The target is a PTS sugar transporter from Eubacteriales, possibly a single domain of it.

Target sequence: MREVYVNIGSVEKAKGLNGVLRKLEGDFDLVQGRATIDAKSFLGILSMDLSKSVKLIIHDSDSVDMTLLEEYMA

Starting nanobody, numbered sequentially along the chain: QLQLVETGGGLVKPGGSLRLSCVVSGFTFSAVLMAWVRQAPGKELEWVSSILLSNGKKYYEDSVKGRFTISTDNAKNTLYLQMSSLKPEDTAVYYCARLELGPRLHIYWGQGTQVTVSS

The two are predicted to dock like this:
Amino acid sequence: MREVYVNIGSVEKAKGLNGVLRKLEGDFDLVQGRATIDAKSFLGILSMDLSKSVKLIIHDSDSVDMTLLEEYMA
Amino acid sequence: QLQLVETGGGLVKPGGSLRLSCVVSGFTFSAVLMAWVRQAPGKELEWVSSILLSNGKKYYEDSVKGRFTISTDNAKNTLYLQMSSLKPEDTAVYYCARLELGPRLHIYWGQGTQVTVSS
Repeated sequence: MREVYVNIGSVEKAKGLNGVLRKLEGDFDLVQGRATIDAKSFLGILSMDLSKSVKLIIHDSDSVDMTLLEEYMA
Repeated sequence: QLQLVETGGGLVKPGGSLRLSCVVSGFTFSAVLMAWVRQAPGKELEWVSSILLSNGKKYYEDSVKGRFTISTDNAKNTLYLQMSSLKPEDTAVYYCARLELGPRLHIYWGQGTQVTVSS
């Protein structure tokens, strides 16, 4: 398991991140404050305050190519 | 139990306007977001607009920016979508969605309302 912070900032980046994660195996969560959402849910991503960084939890982190996420990294 | 009821759809000529309403009723938890999502015949669901209830921030799909306005009336538990400068490509069933934070995050959907933009 690995935790990283991402900057989404816009609907376009939300679509991009959602698209990348939906193609990957495993579970991904976004956490902001007390809320935890499935990052494979586009409406879930939009429920976050995108003007602030959001924590991404990568549950099966050993199988994930982190270079795919670089453009979103905080 | 929670119900979402959309109204305001119909047939309109290109360039016309419609106002969609979504009335929320029943027992609810804390809502975090409400949204409009549409589906054209034979196409995938397409997100149109959303409003983040914690701070009122509004988001729009690029193709509707400047033509559609999302808003809420908390006294009436109603979400609105004001649509103007309508185009044939806006033809779809429009669904209201509400995301609630209860024991877990859950999405509630309305039944949809048909919008048809045609000469």

All structures and binding effects here are predicted rather than measured, and may be mistaken.

## Position 32

Problem: The starting nanobody is the current lead, and its placement on the target is too uncertain to assign contacts. What does V to Y at position 32, in CDR1, do?

Solution: The variant ranks lower. Its placement is also uncertain, so contacts cannot explain why.

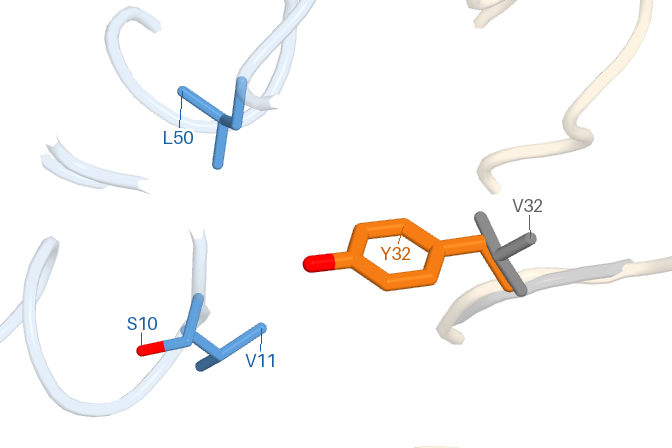
V to Y at position 32 near target S10, V11 and L50, with the old binder overlaid on the new pose (old side chain gray, new orange, target blue). Only one of the repeated predictions is pictured each time, with dashes for its possible hydrogen bonds; the description keeps to bonds found in a majority of the models.

## Positions 33 and 50

Problem: What about L to D at position 33 in CDR1, together with S to Y at position 50 in CDR2?

Solution: The predicted effect is negative. No reliable binding arrangement emerges, and the two replacements cannot be judged separately.

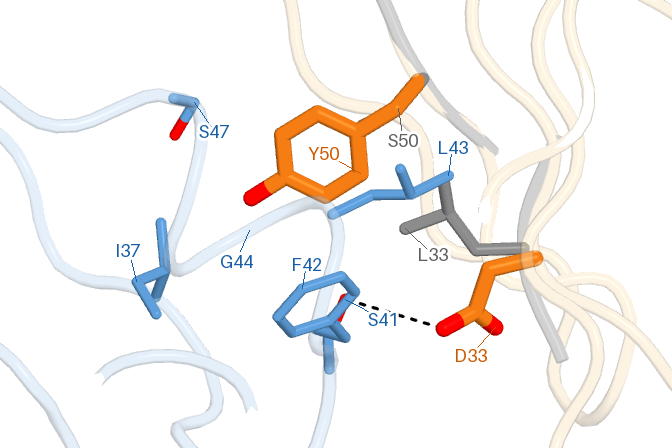
L to D at position 33 and S to Y at position 50 near target F42, L43 and S47, with the old binder overlaid on the new pose.

## Position 55

Problem: N to T at position 55 exchanges one small polar CDR2 residue for another. Does it matter?

Solution: The ranking is essentially unchanged and the placement still unresolved. The starting design remains the current lead.

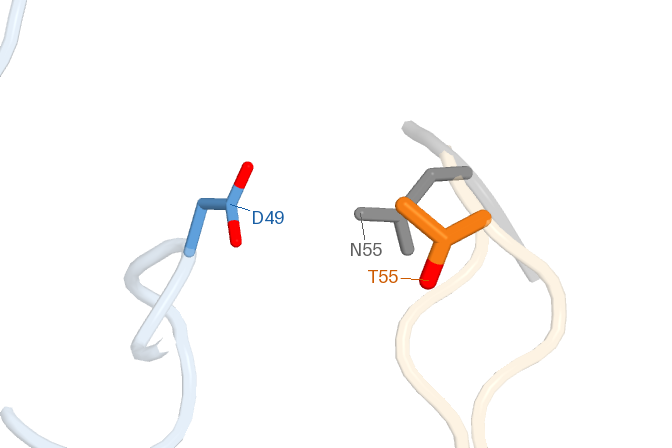
N to T at position 55, with target D49.

## Position 107

Problem: How does an aromatic ring fare in CDR3, with I to Y at position 107?

Solution: It is disfavored by the calculation. There is no dependable model of the complex to supply a reason.

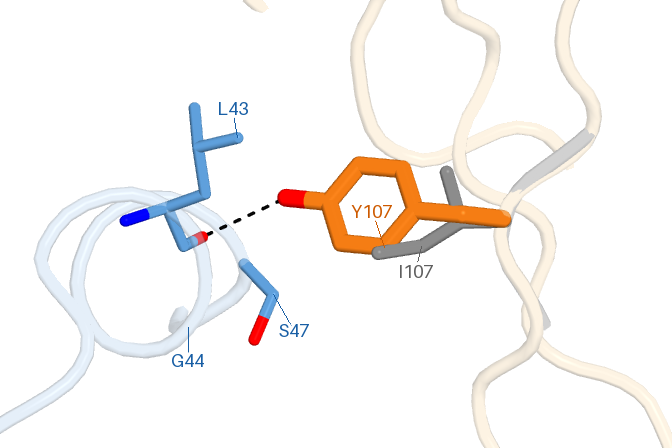
I to Y at position 107 near target L43, G44 and S47, with the old binder overlaid on the new pose.

## Position 52

Problem: L to R at position 52 puts a long, positive side chain in CDR2, where leucine has no assignable contacts. What follows?

Solution: The variant ranks higher and becomes the current lead. The nanobody now has a defined placement, with its R52 hydrogen bonding to the backbone of target L46, S47 and M48. A target helix ends here, probably leaving carbonyl oxygens free for arginine's guanidinium group to engage.

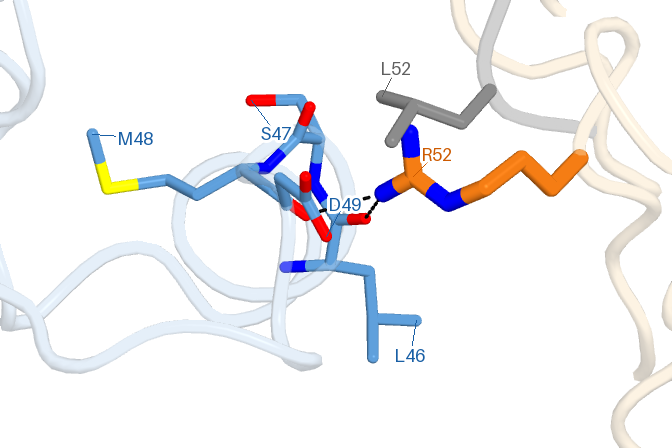
L to R at position 52, with target L46, S47, M48 and D49.

## Positions 59 and 107

Problem: Binder Y59, in CDR2, rests against target V11, and binder I107 against target L43. What happens with Y to V at position 59 plus I to L at position 107?

Solution: The predicted effect is strongly negative, and the placement becomes uncertain again. Valine may be too short, or leucine may fit poorly; either replacement could be responsible.

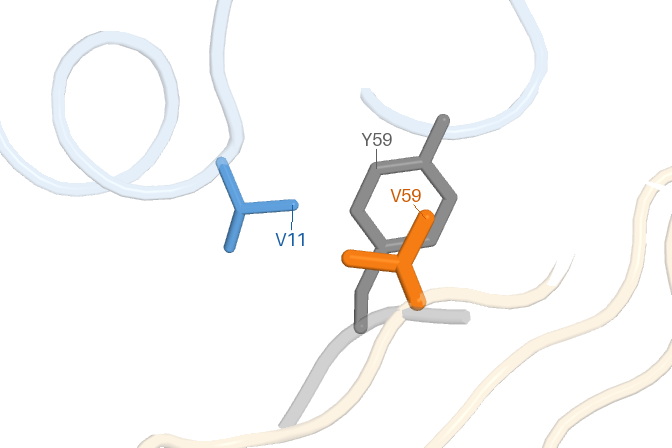
Y to V at position 59, with target V11.

## Positions 57 and 103

Problem: Binder K57, in CDR2, has no lasting target contact, while P103, in CDR3, shares a backbone hydrogen bond with target T36. How do K to I at position 57 and P to M at position 103 fare together?

Solution: The variant ranks far higher and is the new current lead. Binder M103 keeps the backbone bond and adds packing against target R34, while I57 makes no lasting contact. Methionine lying along arginine's hydrocarbon stem is a plausible reason, but neither replacement is tested alone.

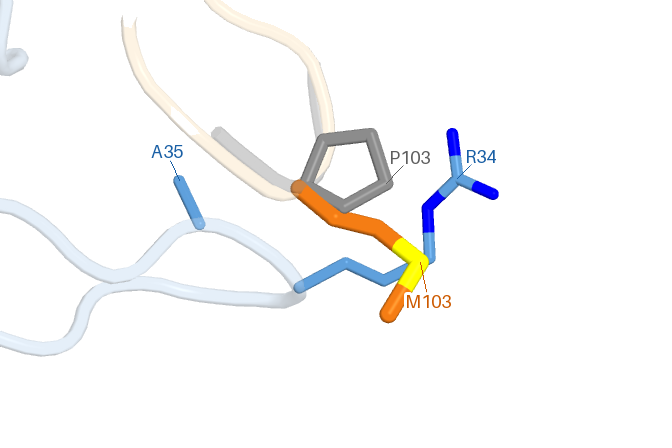
P to M at position 103, with target R34 and A35.

## Charge at position 52

Problem: Binder R52 now hydrogen bonds to the backbone of target L46 and M48. What does R to E at position 52 do?

Solution: It is computed to be highly unfavorable. E52 holds no steady contact, probably because a carboxylate cannot donate hydrogen bonds to backbone carbonyls. Nearby target D49 may also repel it.

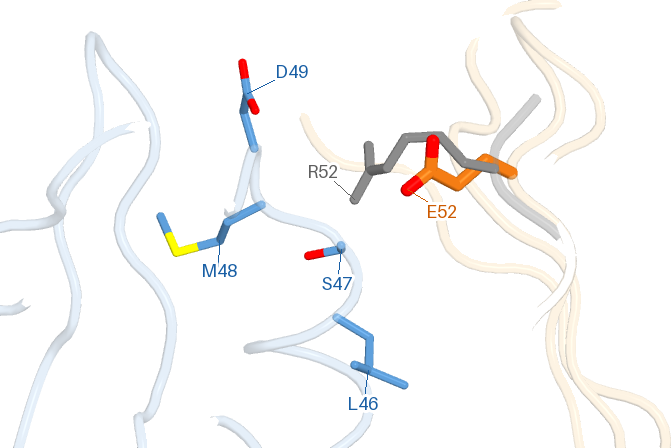
R to E at position 52, with target L46, S47, M48 and D49.

## Position 104

Problem: Binder R104, in CDR3, only grazes target T36. What is the effect of R to N at position 104?

Solution: The variant ranks lower. N104 brushes the same target residue, so the contacts leave this result unexplained.

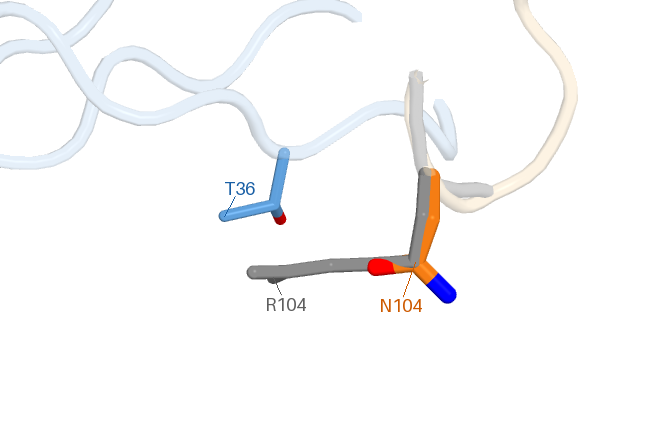
R to N at position 104, with target T36.

## Positions 52 and 102

Problem: Binder R52 bonds to the target backbone, and G102, in CDR3, lightly touches target R34 and A35. What comes of R to L at position 52 with G to R at position 102?

Solution: The calculation strongly disfavors the pair. L52 lies against target S47 without the hydrogen bonds, and R102 finds no steady partner.

Elsewhere, binder V32 and L101 lose target S47, and binder M103 loses its bond to target T36. Binder L33, W47 and L105 gain packing against target S47, L43 and I37, respectively. Losing R52 is a likely cause, given the earlier variants, though replacing the flexible glycine may contribute.

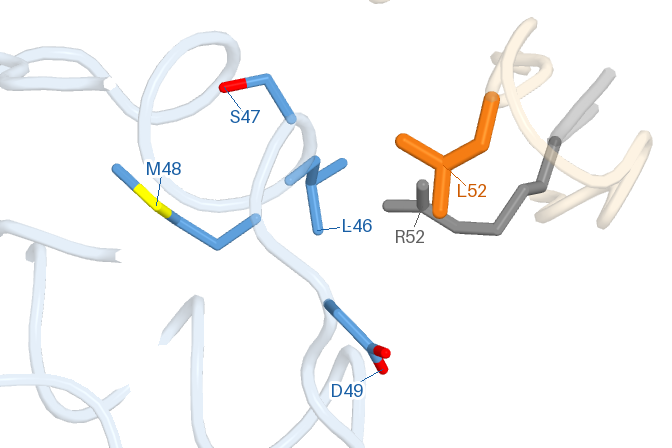
R to L at position 52, with target L46, S47, M48 and D49.

## Position 101

Problem: Binder L101, in CDR3, sits against target A35 and S47. L to I at position 101 keeps the size but moves the branch point. How does it rank?

Solution: It ranks far lower. I101 only skims target A35, binder V32 leaves target S47, and the backbone bond to target T36 disappears. New packing by binder L33, R52 and L105 does not compensate. Branching next to the backbone probably changes how CDR3 seats itself.

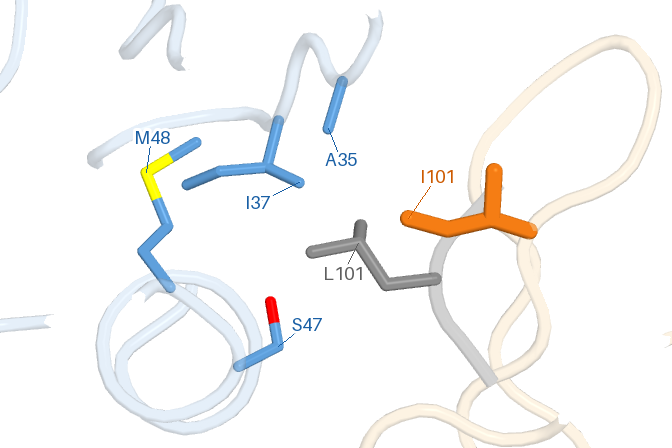
L to I at position 101, with target A35, I37, S47 and M48.

## Positions 105 and 107

Problem: In CDR3, L105 brushes target T36, I37, L43, G44 and S47, while binder I107 presses against target L43. What about L to I at position 105 with I to L at position 107?

Solution: The predicted effect is strongly negative, and the nanobody can no longer be placed reliably. Both variants containing L107 behave this way, which casts suspicion on it without isolating it.

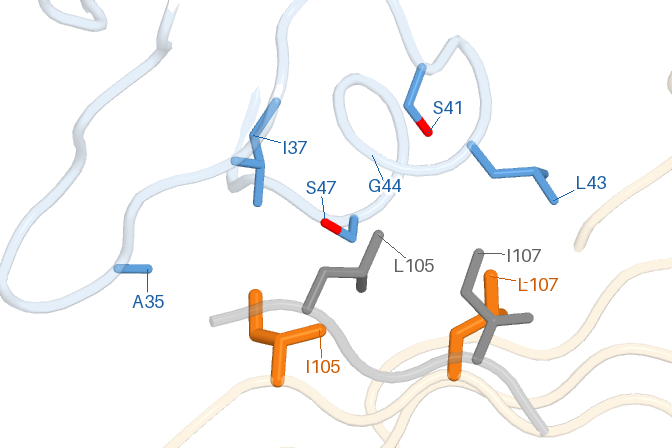
L to I at position 105 and I to L at position 107 near target I37, L43 and S47, with the variant overlaid on the earlier pose.

## Position 33

Problem: Binder L33 meets target L46, leucine against leucine. What does L to Y at position 33 bring?

Solution: The replacement is computed to be very unfavorable, and no trustworthy arrangement remains. The larger ring and its hydroxyl may not fit this hydrophobic contact.

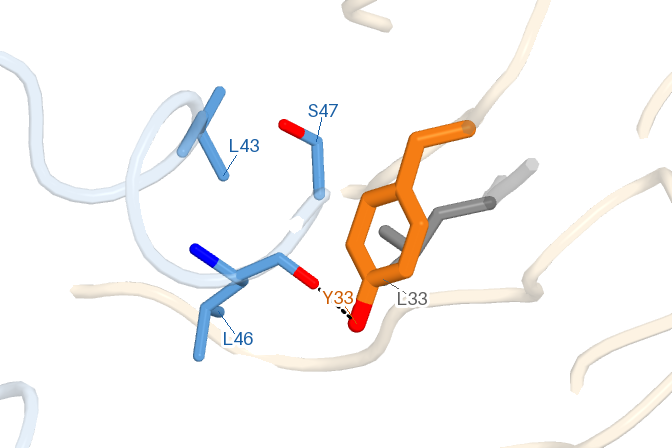
L to Y at position 33, with target L43, L46 and S47.

## Lysine at position 52

Problem: R to K at position 52 keeps the positive charge beside the backbone of target L46 and M48. How does lysine compare?

Solution: The variant ranks far lower. K52 bonds to the backbone of target M48 and leans on S47, but the bond to L46 is gone. Binder V32 and L101 again lose target S47, and the bond to target T36 breaks, despite new packing elsewhere. Charge alone seems insufficient: arginine's broad, flat tip probably bridges carbonyls that lysine does not.

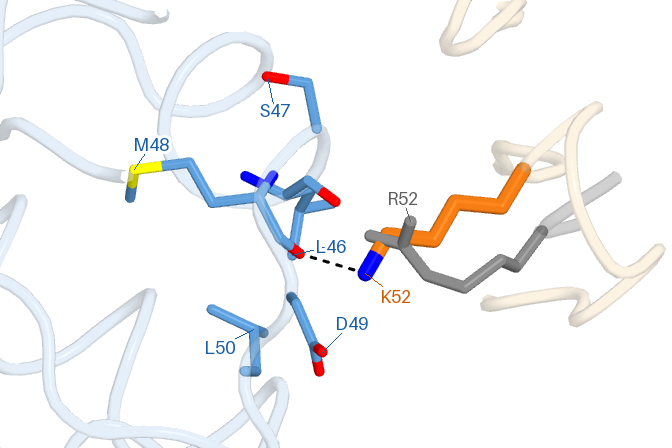
R to K at position 52, with target L46, S47, M48, D49 and L50.

## Position 30

Problem: Binder S30, in CDR1, has no persistent contact with the target. What does S to N at position 30 do?

Solution: The predicted effect is positive, and this variant becomes the current lead. N30 just reaches target R34. The longer polar side chain may help, although so light a contact is a weak explanation.

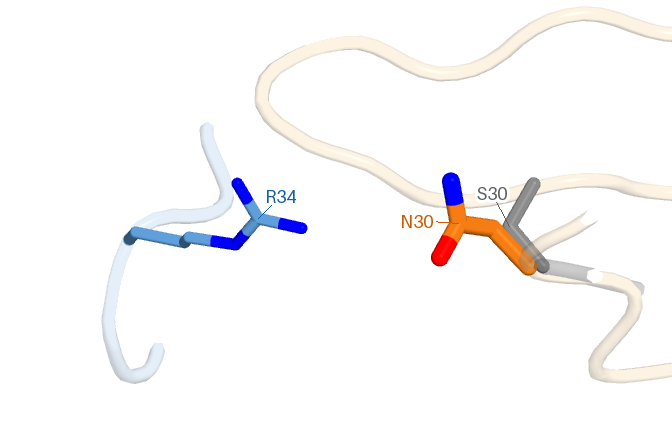
S to N at position 30, with target R34.

## Position 59

Problem: Binder Y59 lies against target V11. What happens when the ring gives way to an acid, with Y to E at position 59?

Solution: The calculation favors it, and the replacement is carried forward. E59 still packs against target V11, presumably through its methylene groups, so a ring appears unnecessary. The charge may suit target K15, a helical turn from V11, but the contacts do not establish this.

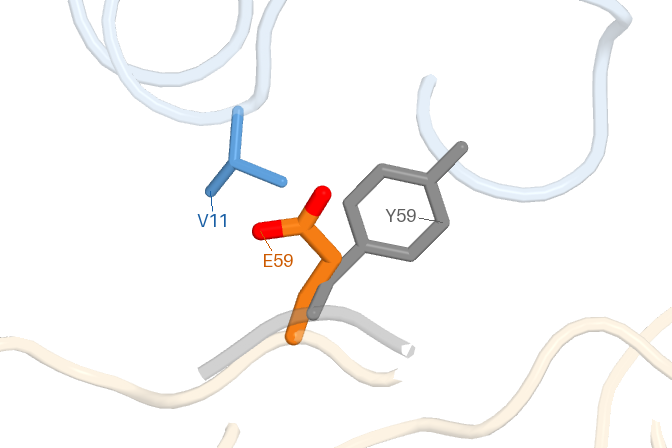
Y to E at position 59, with target V11.

## What the target asks of a binder

The best design ranks far higher than the start and has a confidently predicted interface. It carries S to N at position 30, L to R at position 52, K to I at position 57, Y to E at position 59 and P to M at position 103.

Final sequence: QLQLVETGGGLVKPGGSLRLSCVVSGFTFNAVLMAWVRQAPGKELEWVSSIRLSNGIKEYEDSVKGRFTISTDNAKNTLYLQMSSLKPEDTAVYYCARLELGMRLHIYWGQGTQVTVSS

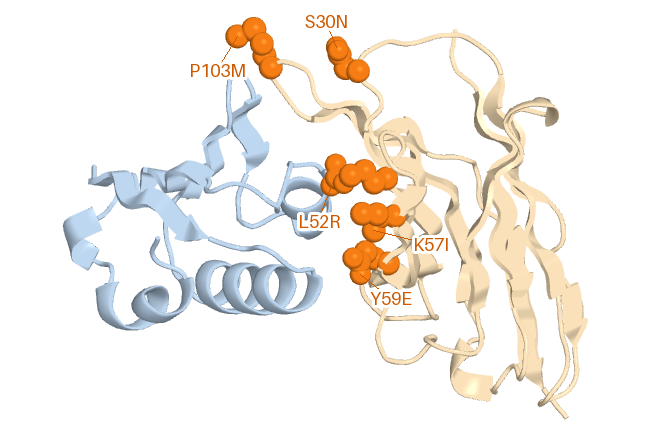
The whole final complex, with the target pale blue, the binder pale orange and side chains that differ from the start as orange spheres.

The predictions favor a binder that engages the target's backbone in two places. Arginine at binder position 52 bonds to target L46 and M48, and lysine, glutamate and leucine all rank below it. The backbone of binder M103 pairs with the target strand at T36, a bond lost in several strongly disfavored variants. Methionine there is favored jointly with I57.

Hydrophobic side chains carry much of the remaining modelled interface. Binder V37, L99, I107 and W109 surround target L43, binder L33 meets target L46, and binder W47 covers target V11, F42 and L46. Binder L101 lies across target A35, S47 and M48, with binder V32 also against S47. Binder E44 and E61 form salt bridges with target R22 and K15, respectively, though no variant tests them.

The calculation also favors asparagine at binder position 30, glutamate at 59 and keeping arginine at 104. It disfavors tyrosine at 33, isoleucine at 101 and both pairs containing leucine at 107. At these closely packed positions, shape appears to matter as much as hydrophobicity, and even an isomer can sharply weaken predicted binding.